# Mutating a nanobody against a Zn-ribbon OB-fold protein

Our target was a Zn-ribbon domain-containing OB-fold protein from Pseudomonadota.

Target sequence: MQHATLPHPVPTPLSQPFWDGCRRRQITLQRCDDCGRFRFYPCEACPYCRSRDCTWTEIDARGTVYSWIIVRRSVDAVWQARAPYIAGIIELDIQKGLLIPAIVIDCPVDSVRAGMPVEVTFEQTDASTVVPRWRPVS

Starting nanobody, numbered sequentially along the chain: QVQLQESGGGLVQAGGSLRLSCAASGNIFIGNPMGWYRQAPGKEREFVAGIFVIQTYYADSVKGRFTISRDNAKNTVYLQMNSLKPEDTAVYYCAAYDFFEQKTYWGQGTQVTVSS

The predicted pose of the binder on its target:
Amino acid sequence: MQHATLPHPVPTPLSQPFWDGCRRRQITLQRCDDCGRFRFYPCEACPYCRSRDCTWTEIDARGTVYSWIIVRRSVDAVWQARAPYIAGIIELDIQKGLLIPAIVIDCPVDSVRAGMPVEVTFEQTDASTVVPRWRPVS
Amino acid sequence: QVQLQESGGGLVQAGGSLRLSCAASGNIFIGNPMGWYRQAPGKEREFVAGIFVIQTYYADSVKGRFTISRDNAKNTVYLQMNSLKPEDTAVYYCAAYDFFEQKTYWGQGTQVTVSS
Repeated sequence: MQHATLPHPVPTPLSQPFWDGCRRRQITLQRCDDCGRFRFYPCEACPYCRSRDCTWTEIDARGTVYSWIIVRRSVDAVWQARAPYIAGIIELDIQKGLLIPAIVIDCPVDSVRAGMPVEVTFEQTDASTVVPRWRPVS
Repeated sequence: QVQLQESGGGLVQAGGSLRLSCAASGNIFIGNPMGWYRQAPGKEREFVAGIFVIQTYYADSVKGRFTISRDNAKNTVYLQMNSLKPEDTAVYYCAAYDFFEQKTYWGQGTQVTVSS
């Protein structure tokens, strides 16, 4: 079994509060206790001020599409069954430059655009796993 | 169908510099964190440097000597390695992470050898 070792969202002791938040249907991010800035990819030290003190904080998860690709082919059979789908990055409204990876749903793949407003929704994928999805606001 | 191709490895004297490149193809874009790992003989693969959009991350052992950067137009990540030491000798692997598949993609690796 290959575990990701980049600054990564795979459930580890460091990332577990994010996934626990998803099970409560909340987006929960690290907020630096010293500078107050939020970050997405879990890390022990704040990339802005180097503090090691943070509080996991539930946030208002609205944002806009920053970047995306349309995935038409995937080697993963589960994801191939969902193709074509939009794999994107959302810039969250609460903080400029706060970027989160996203699957954008309920949107024709040819209509997605930079700056498109989106909101979070949650998908239960099995008995214990809830993941975020993002859909156009309208 | 994600493919990662490393280049730029080789033999260099201690104190020298090398620049590694990793070209990505397939469903890899700026939203996939990318980075470099290395593995010396008999050791576990270890993180070296990573980049997500504009944020960079470094192992303590390379901070100040190595710089990671990304050219989005070429879908290529670079590792500039300065002030090389014999303990930097390893096979260097490019990696890309897909958050939704929860899967790491690996390149074939490129050998870096630092002679004293």

Every structure and binding effect here was predicted by a model, so experiments might tell a different story.

## Mutant 1: Pro33→Leu + Gln102→Glu

The binder's Pro33, in CDR1, rested on target Tyr41, while Gln102, in CDR3, grazed target Pro11 and Trp19. Basically, this pair pushed predicted binding upward, and it was carried forward.

Leu33 stayed on Tyr41, and Glu102 packed against Pro11 and hydrogen-bonded to Trp19, whose ring NH suits a carboxylate. The pose shifted, bringing binder Phe52 onto target Ile89, Ile100 and Pro101. Either mutation could have been responsible.

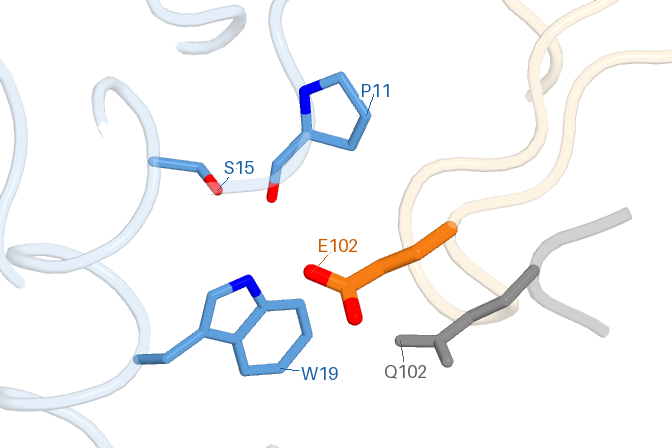
Gln102→Glu (old side chain gray, new orange) beside target Pro11, Ser15 and Trp19 (blue). Throughout, dashed lines are the polar contacts of just the one model drawn; the text follows the consensus of the predictions, so the two can differ.

## Mutant 2: Phe29→Ile + Gly31→Ser + Leu33→Trp

In CDR1, Phe29 touched target Ala87, Gly31's backbone hydrogen-bonded to target Tyr41, and Leu33 leaned on that tyrosine. So, against the best design so far, this mutant was predicted to bind far more weakly.

Trp33 added target Pro9, but the pose moved, Ile29 found no steady partner, and the hydrogen bond disappeared. Perhaps the loop needed glycine's flexibility.

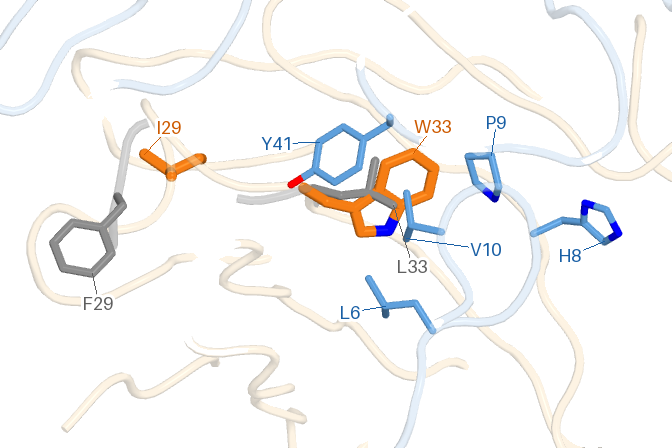
Phe29→Ile + Leu33→Trp near target Pro9 and Tyr41, with the old binder overlaid on the new pose.

## Mutant 3: Phe52→Leu + Tyr97→Leu

Phe52, in CDR2, contacted target Phe40, Tyr41, Ile89 and Leu99 through Pro101; CDR3's Tyr97 also met Tyr41. Here the prediction was sharply reduced binding.

Leu52 kept only Phe40 and Tyr41, and Leu97 scarcely reached Tyr41. Leucine, though hydrophobic, probably could not span what the rings had covered.

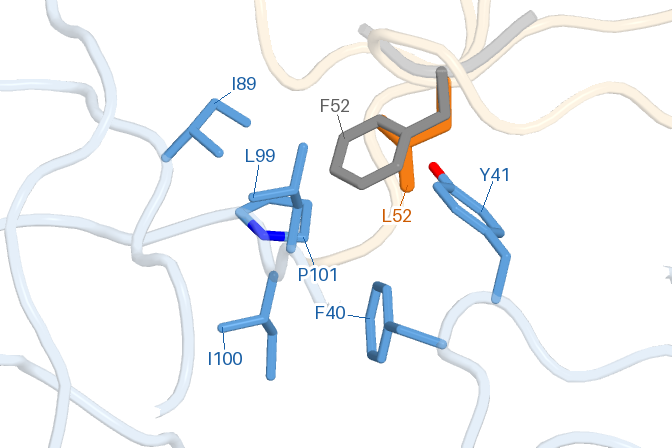
Phe52→Leu among target Phe40, Tyr41, Ile89 and Leu99 through Pro101.

## Mutant 4: Leu33→Pro + Phe52→Tyr

Binder Leu33 sat on target Tyr41, part of the hydrophobic patch under binder Phe52. The predicted change in binding was a decrease.

Pro33 still touched Tyr41. In a shifted pose, Tyr52 hydrogen-bonded to target Leu99's backbone but packed only against Tyr41 and Leu99. The bond apparently did not repay the lost packing.

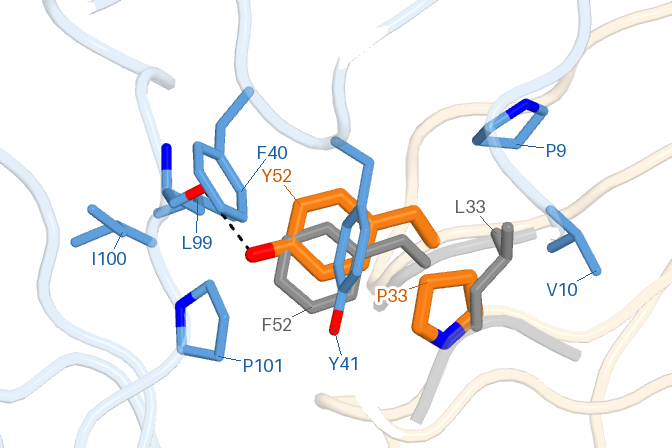
Leu33→Pro + Phe52→Tyr near target Phe40, Tyr41 and Leu99.

## Mutant 5: Ile30→Tyr + Phe52→Thr + Phe100→Met

CDR1's Ile30 lay against target Ser67, Trp68, Gly88 and Ile89. Binder Phe52 covered its patch, and CDR3's Phe100 touched target Trp19, Pro101 and Pro132. In short, these mutations drove modelled binding far downward.

The pose changed, and Tyr30 gained hydrogen bonds, but Thr52 retained only target Tyr41 and Met100 lost Trp19. Removing those rings likely outweighed the gains.

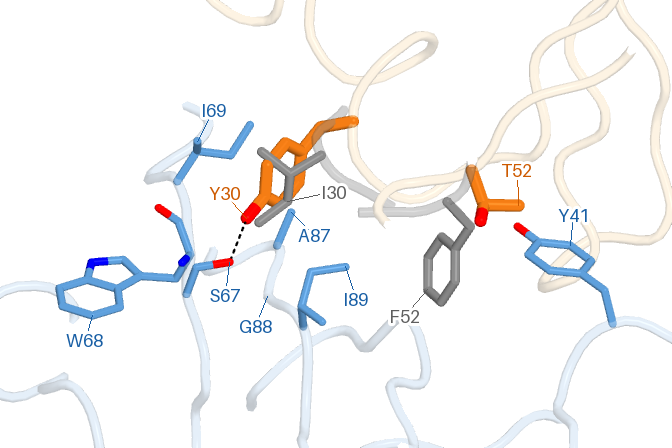
Ile30→Tyr + Phe52→Thr near target Tyr41, Ser67 and Trp68.

## Mutant 6: Phe29→Met + Leu33→Val + Phe99→Ser

Binder Phe29 and Leu33 touched target Ala87 and Tyr41, respectively. CDR3's Phe99 nestled among target Phe18, Trp19, Phe40 and Tyr41. Compared with the best design so far, expected binding was much weaker.

Val33 added target Pro9, but Met29 had no lasting contact, and Ser99 merely brushed the surface. Small, polar serine seemed poorly suited to that aromatic cluster.

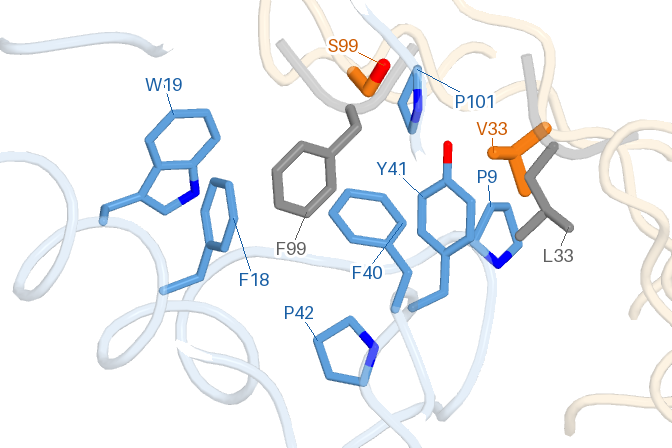
Leu33→Val + Phe99→Ser near target Pro9, Trp19, Phe40 and Tyr41.

## Mutant 7: Phe29→Leu + Val53→Leu

Binder Phe29 met target Ala87, and CDR2's Val53 met target Tyr66, Ile89 and Leu99. The prediction came back as greatly reduced binding.

No reliable pose emerged, so contacts could not explain why such conservative mutations cost so much.

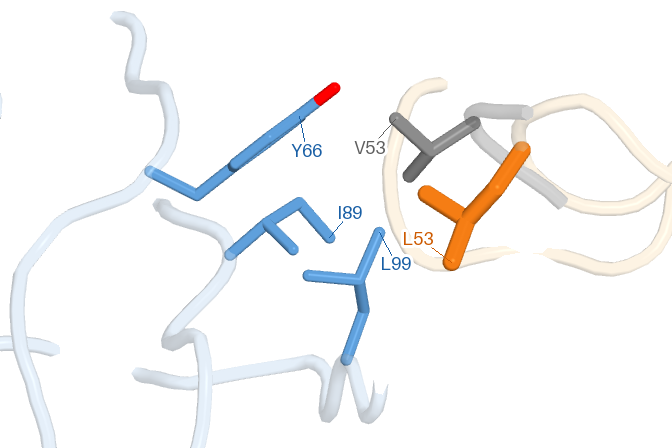
Val53→Leu beside target Tyr66, Ile89 and Leu99.

## Mutant 8: Phe52→Ile + Tyr97→Asn + Phe100→Ile

Binder Phe52 and Tyr97 shared target Tyr41, while binder Phe100 touched target Trp19, Pro101 and Pro132. The computed effect on binding was a large decrease.

The mutant could not be placed with confidence, so lost aromatic packing was only a plausible guess.

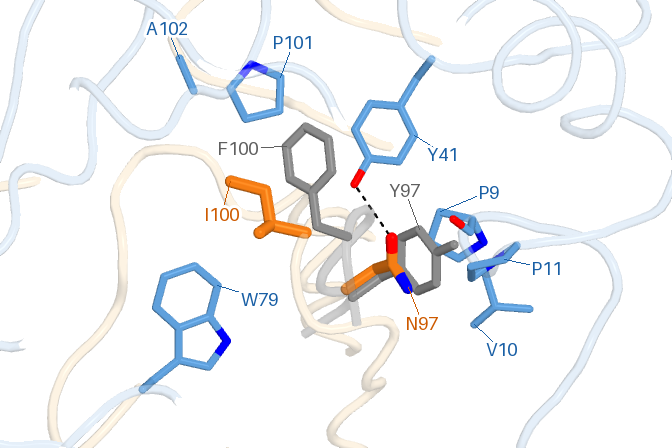
Tyr97→Asn + Phe100→Ile near target Pro9, Tyr41 and Pro101.

## Mutant 9: Phe52→Met + Tyr58→Val

Within CDR2, Phe52 filled its hydrophobic patch, while Tyr58 just skimmed target Arg50. Basically, the pair sent predicted binding downward.

Val58 still skimmed Arg50, but Met52 held only target Tyr41 and Leu99. A flexible chain was probably a poor substitute for a flat ring.

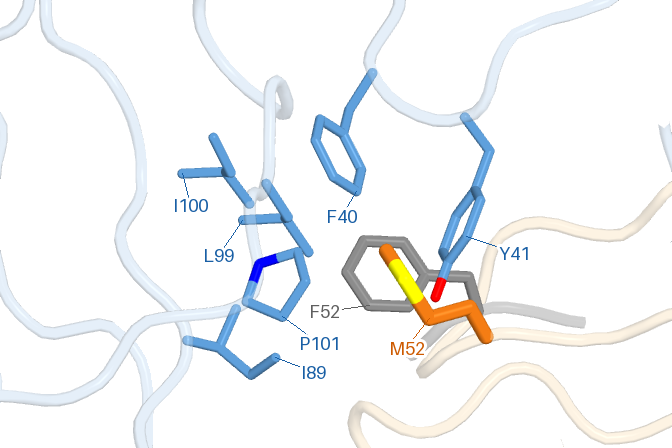
Phe52→Met among target Phe40, Tyr41, Leu99 and Pro101.

## Mutant 10: Phe52→Lys + Tyr97→Ile + Glu102→Trp

Recall that binder Phe52 and Tyr97 leaned on target Tyr41, and binder Glu102 hydrogen-bonded to target Trp19. Next to the best design so far, this mutant was predicted to bind far less tightly.

There was no trustworthy pose to inspect, though putting lysine's charge against a hydrophobic patch may have been costly.

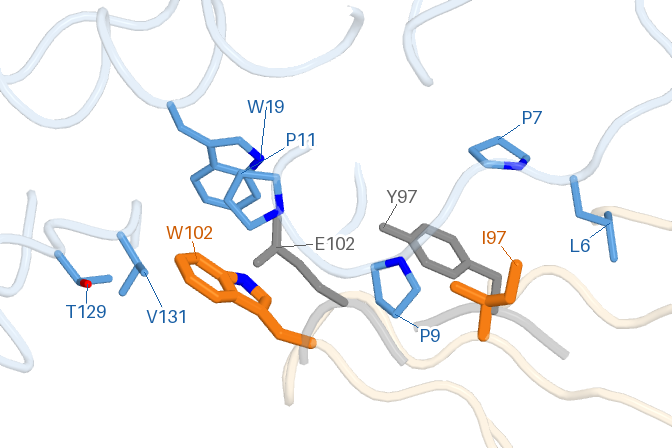
Tyr97→Ile + Glu102→Trp near target Pro9, Pro11 and Trp19.

## Mutant 11: Phe29→Val + Gly31→Lys + Leu33→Ile

Back in CDR1, Phe29 touched target Ala87, and Gly31 and Leu33 engaged target Tyr41. The model's call was steeply reduced binding.

Ile33 kept Tyr41, but Val29 made no stable contact and Lys31 lacked the backbone hydrogen bond. As in mutant 2, binder Ile30 left target Ile89, suggesting that the loop's fit depended on Phe29, Gly31 or both.

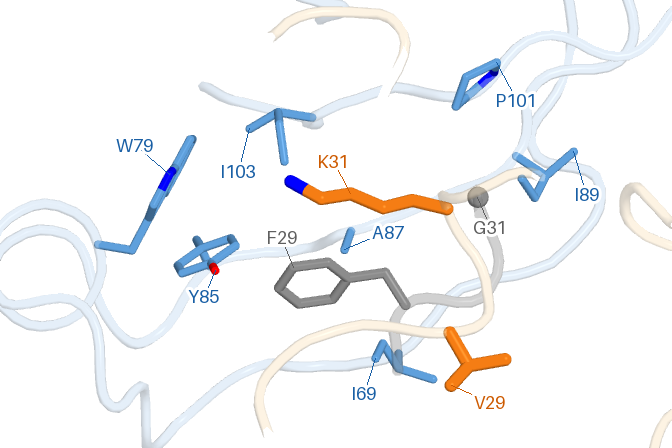
Phe29→Val + Gly31→Lys near target Ala87, Ile89 and Pro101.

## Mutant 12: Asn32→Thr + Tyr57→Leu + Phe99→Thr

CDR1's Asn32 grazed target Tyr41, CDR2's Tyr57 rested on target Pro47, and binder Phe99 occupied the aromatic cluster. The predicted binding change was a large drop.

The binder shifted, neither threonine held steady contact, and Leu57 only brushed the target's N-terminal stretch. As in mutant 6, losing the ring at 99 was a likely contributor.

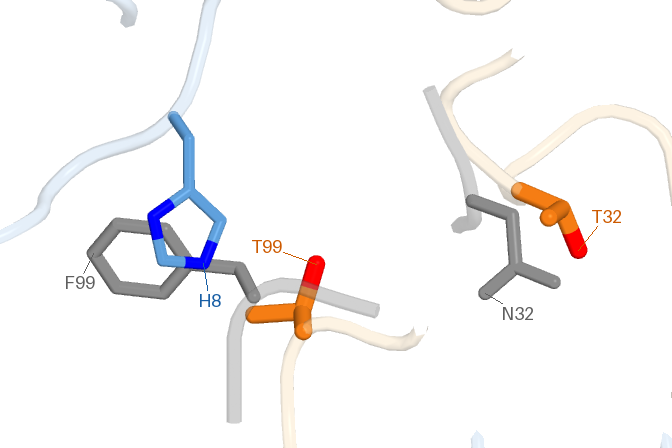
Asn32→Thr + Phe99→Thr with target His8, the old binder overlaid on the new pose.

## Mutant 13: Asn27→Arg + Phe99→His + Phe100→Tyr

CDR1's Asn27 hydrogen-bonded to target Arg73's backbone. Binder Phe99 sat in the aromatic cluster, and Phe100 against target Trp19, Pro101 and Pro132. Together, the mutations pushed predicted binding upward, making this the best design so far.

In a new pose, Arg27 kept the bond and added target Ile69 and Val71, while His99 touched only target Phe40 and Pro101. Tyr100 lay across target Ala87, Gly88 and Pro101 through Ile103, hydrogen-bonding to Gly88's backbone. Pairing ring packing with a hydrogen bond may have helped, though no mutation was tested alone.

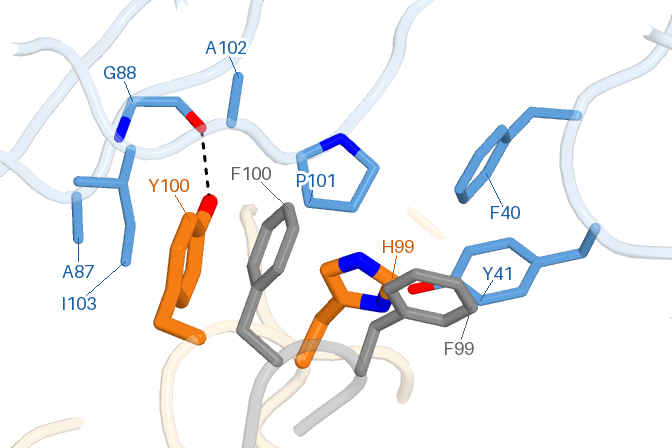
Phe99→His + Phe100→Tyr near target Phe40, Gly88 and Pro101, with the old binder overlaid on the new pose.

## Mutant 14: Tyr57→Asn + Glu102→Asp

Binder Tyr57 now lay against target Tyr41 and Cys43, while Glu102 had no consistent partner. So, versus mutant 13, predicted binding was weaker.

Asp102 reached target Pro9, but Asn57 hardly met Tyr41 and Cys43, and binder Arg27 lost target Ile69. Asparagine was probably too short to replace the ring.

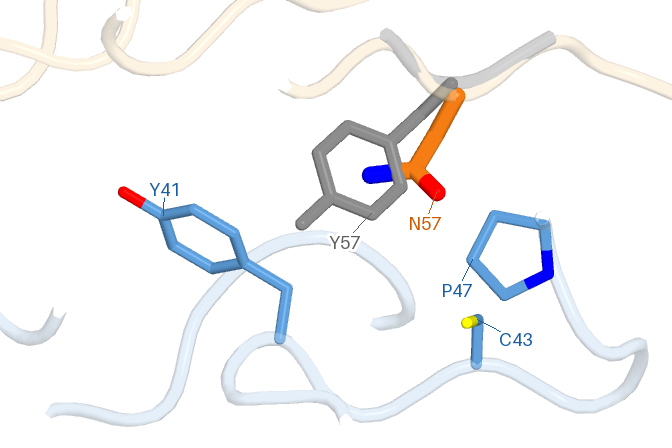
Tyr57→Asn beside target Tyr41, Cys43 and Pro47.

## Mutant 15: Arg27→Asn + Phe52→Tyr + Tyr100→Phe

Binder Arg27 and Tyr100 bonded to the target backbone at Arg73 and Gly88, and Phe52 covered target Tyr41 and Leu99 through Pro101. This time the prediction was much reduced binding.

Asn27 lost steady contact, and Tyr52 lost target Ile100. Phe100, lacking a hydroxyl, gave up the Gly88 bond, although its backbone bonded to target Trp79. Any of these losses could have mattered.

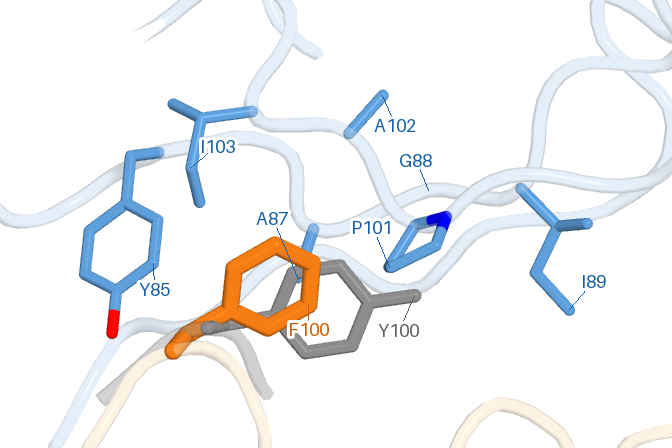
Tyr100→Phe near target Ala87, Gly88, Pro101 and Ile103.

## Mutant 16: Asn32→Phe + His99→Phe + Thr104→Glu

Binder Asn32 and CDR3's Thr104 had no steady contacts, while His99 touched target Phe40 and Pro101. The predicted change in binding was an increase, and the mutations were kept.

Phe99 added target Tyr41, while binder Phe52 traded Tyr41 for Phe40 and Arg27 lost its hydrogen bond. Phe32 found no stable partner, and Glu104 only grazed target His8 and Pro9. Better aromatic packing at 99 was a plausible but unproven explanation.

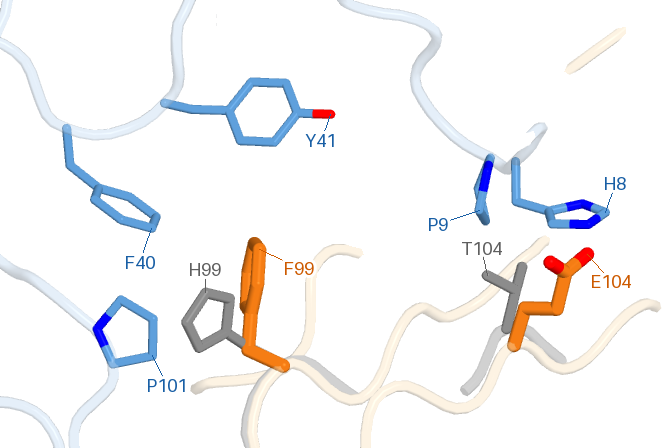
His99→Phe + Thr104→Glu near target His8, Pro9, Phe40 and Tyr41.

## What the predictions favored

Mutant 16 was the overall best, with a confidently modelled interface and far better predicted binding than the start. It carried Asn27→Arg + Asn32→Phe + Pro33→Leu + Phe100→Tyr + Gln102→Glu + Thr104→Glu.

Final sequence: QVQLQESGGGLVQAGGSLRLSCAASGRIFIGFLMGWYRQAPGKEREFVAGIFVIQTYYADSVKGRFTISRDNAKNTVYLQMNSLKPEDTAVYYCAAYDFYEEKEYWGQGTQVTVSS

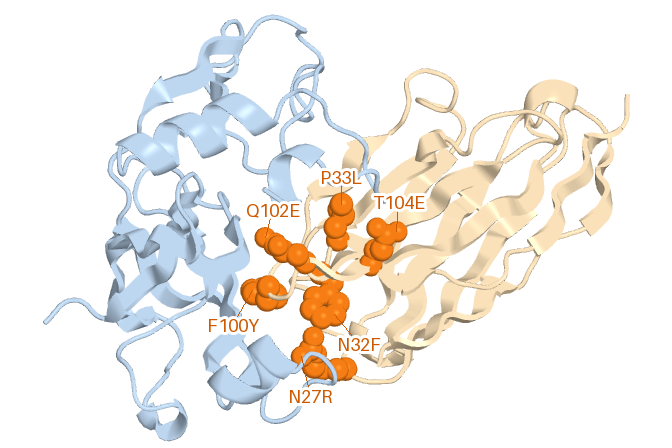
The final complex, target pale blue and binder pale orange, with side chains that differ from the start as orange spheres.

So what did this target want? The predictions favored aromatic rings on its hydrophobic surface: binder Phe52 and Phe99 around target Phe40 and Pro101, Phe29 against target Trp68 and Ile89, Tyr57 on target Tyr41, and Tyr100 bonding to target Gly88. Aliphatic side chains at binder positions 30, 33 and 53 filled in around them, while binder Gln55, Asp60, Glu101 and Lys103 supplied hydrogen bonds or salt bridges.

Because mutations came in groups, the warnings were inferences too. The predictions disfavored every tested replacement of binder Phe52, even tyrosine, along with nonaromatic residues at 29, 57, 97, 99 or 100, and serine or lysine in place of Gly31.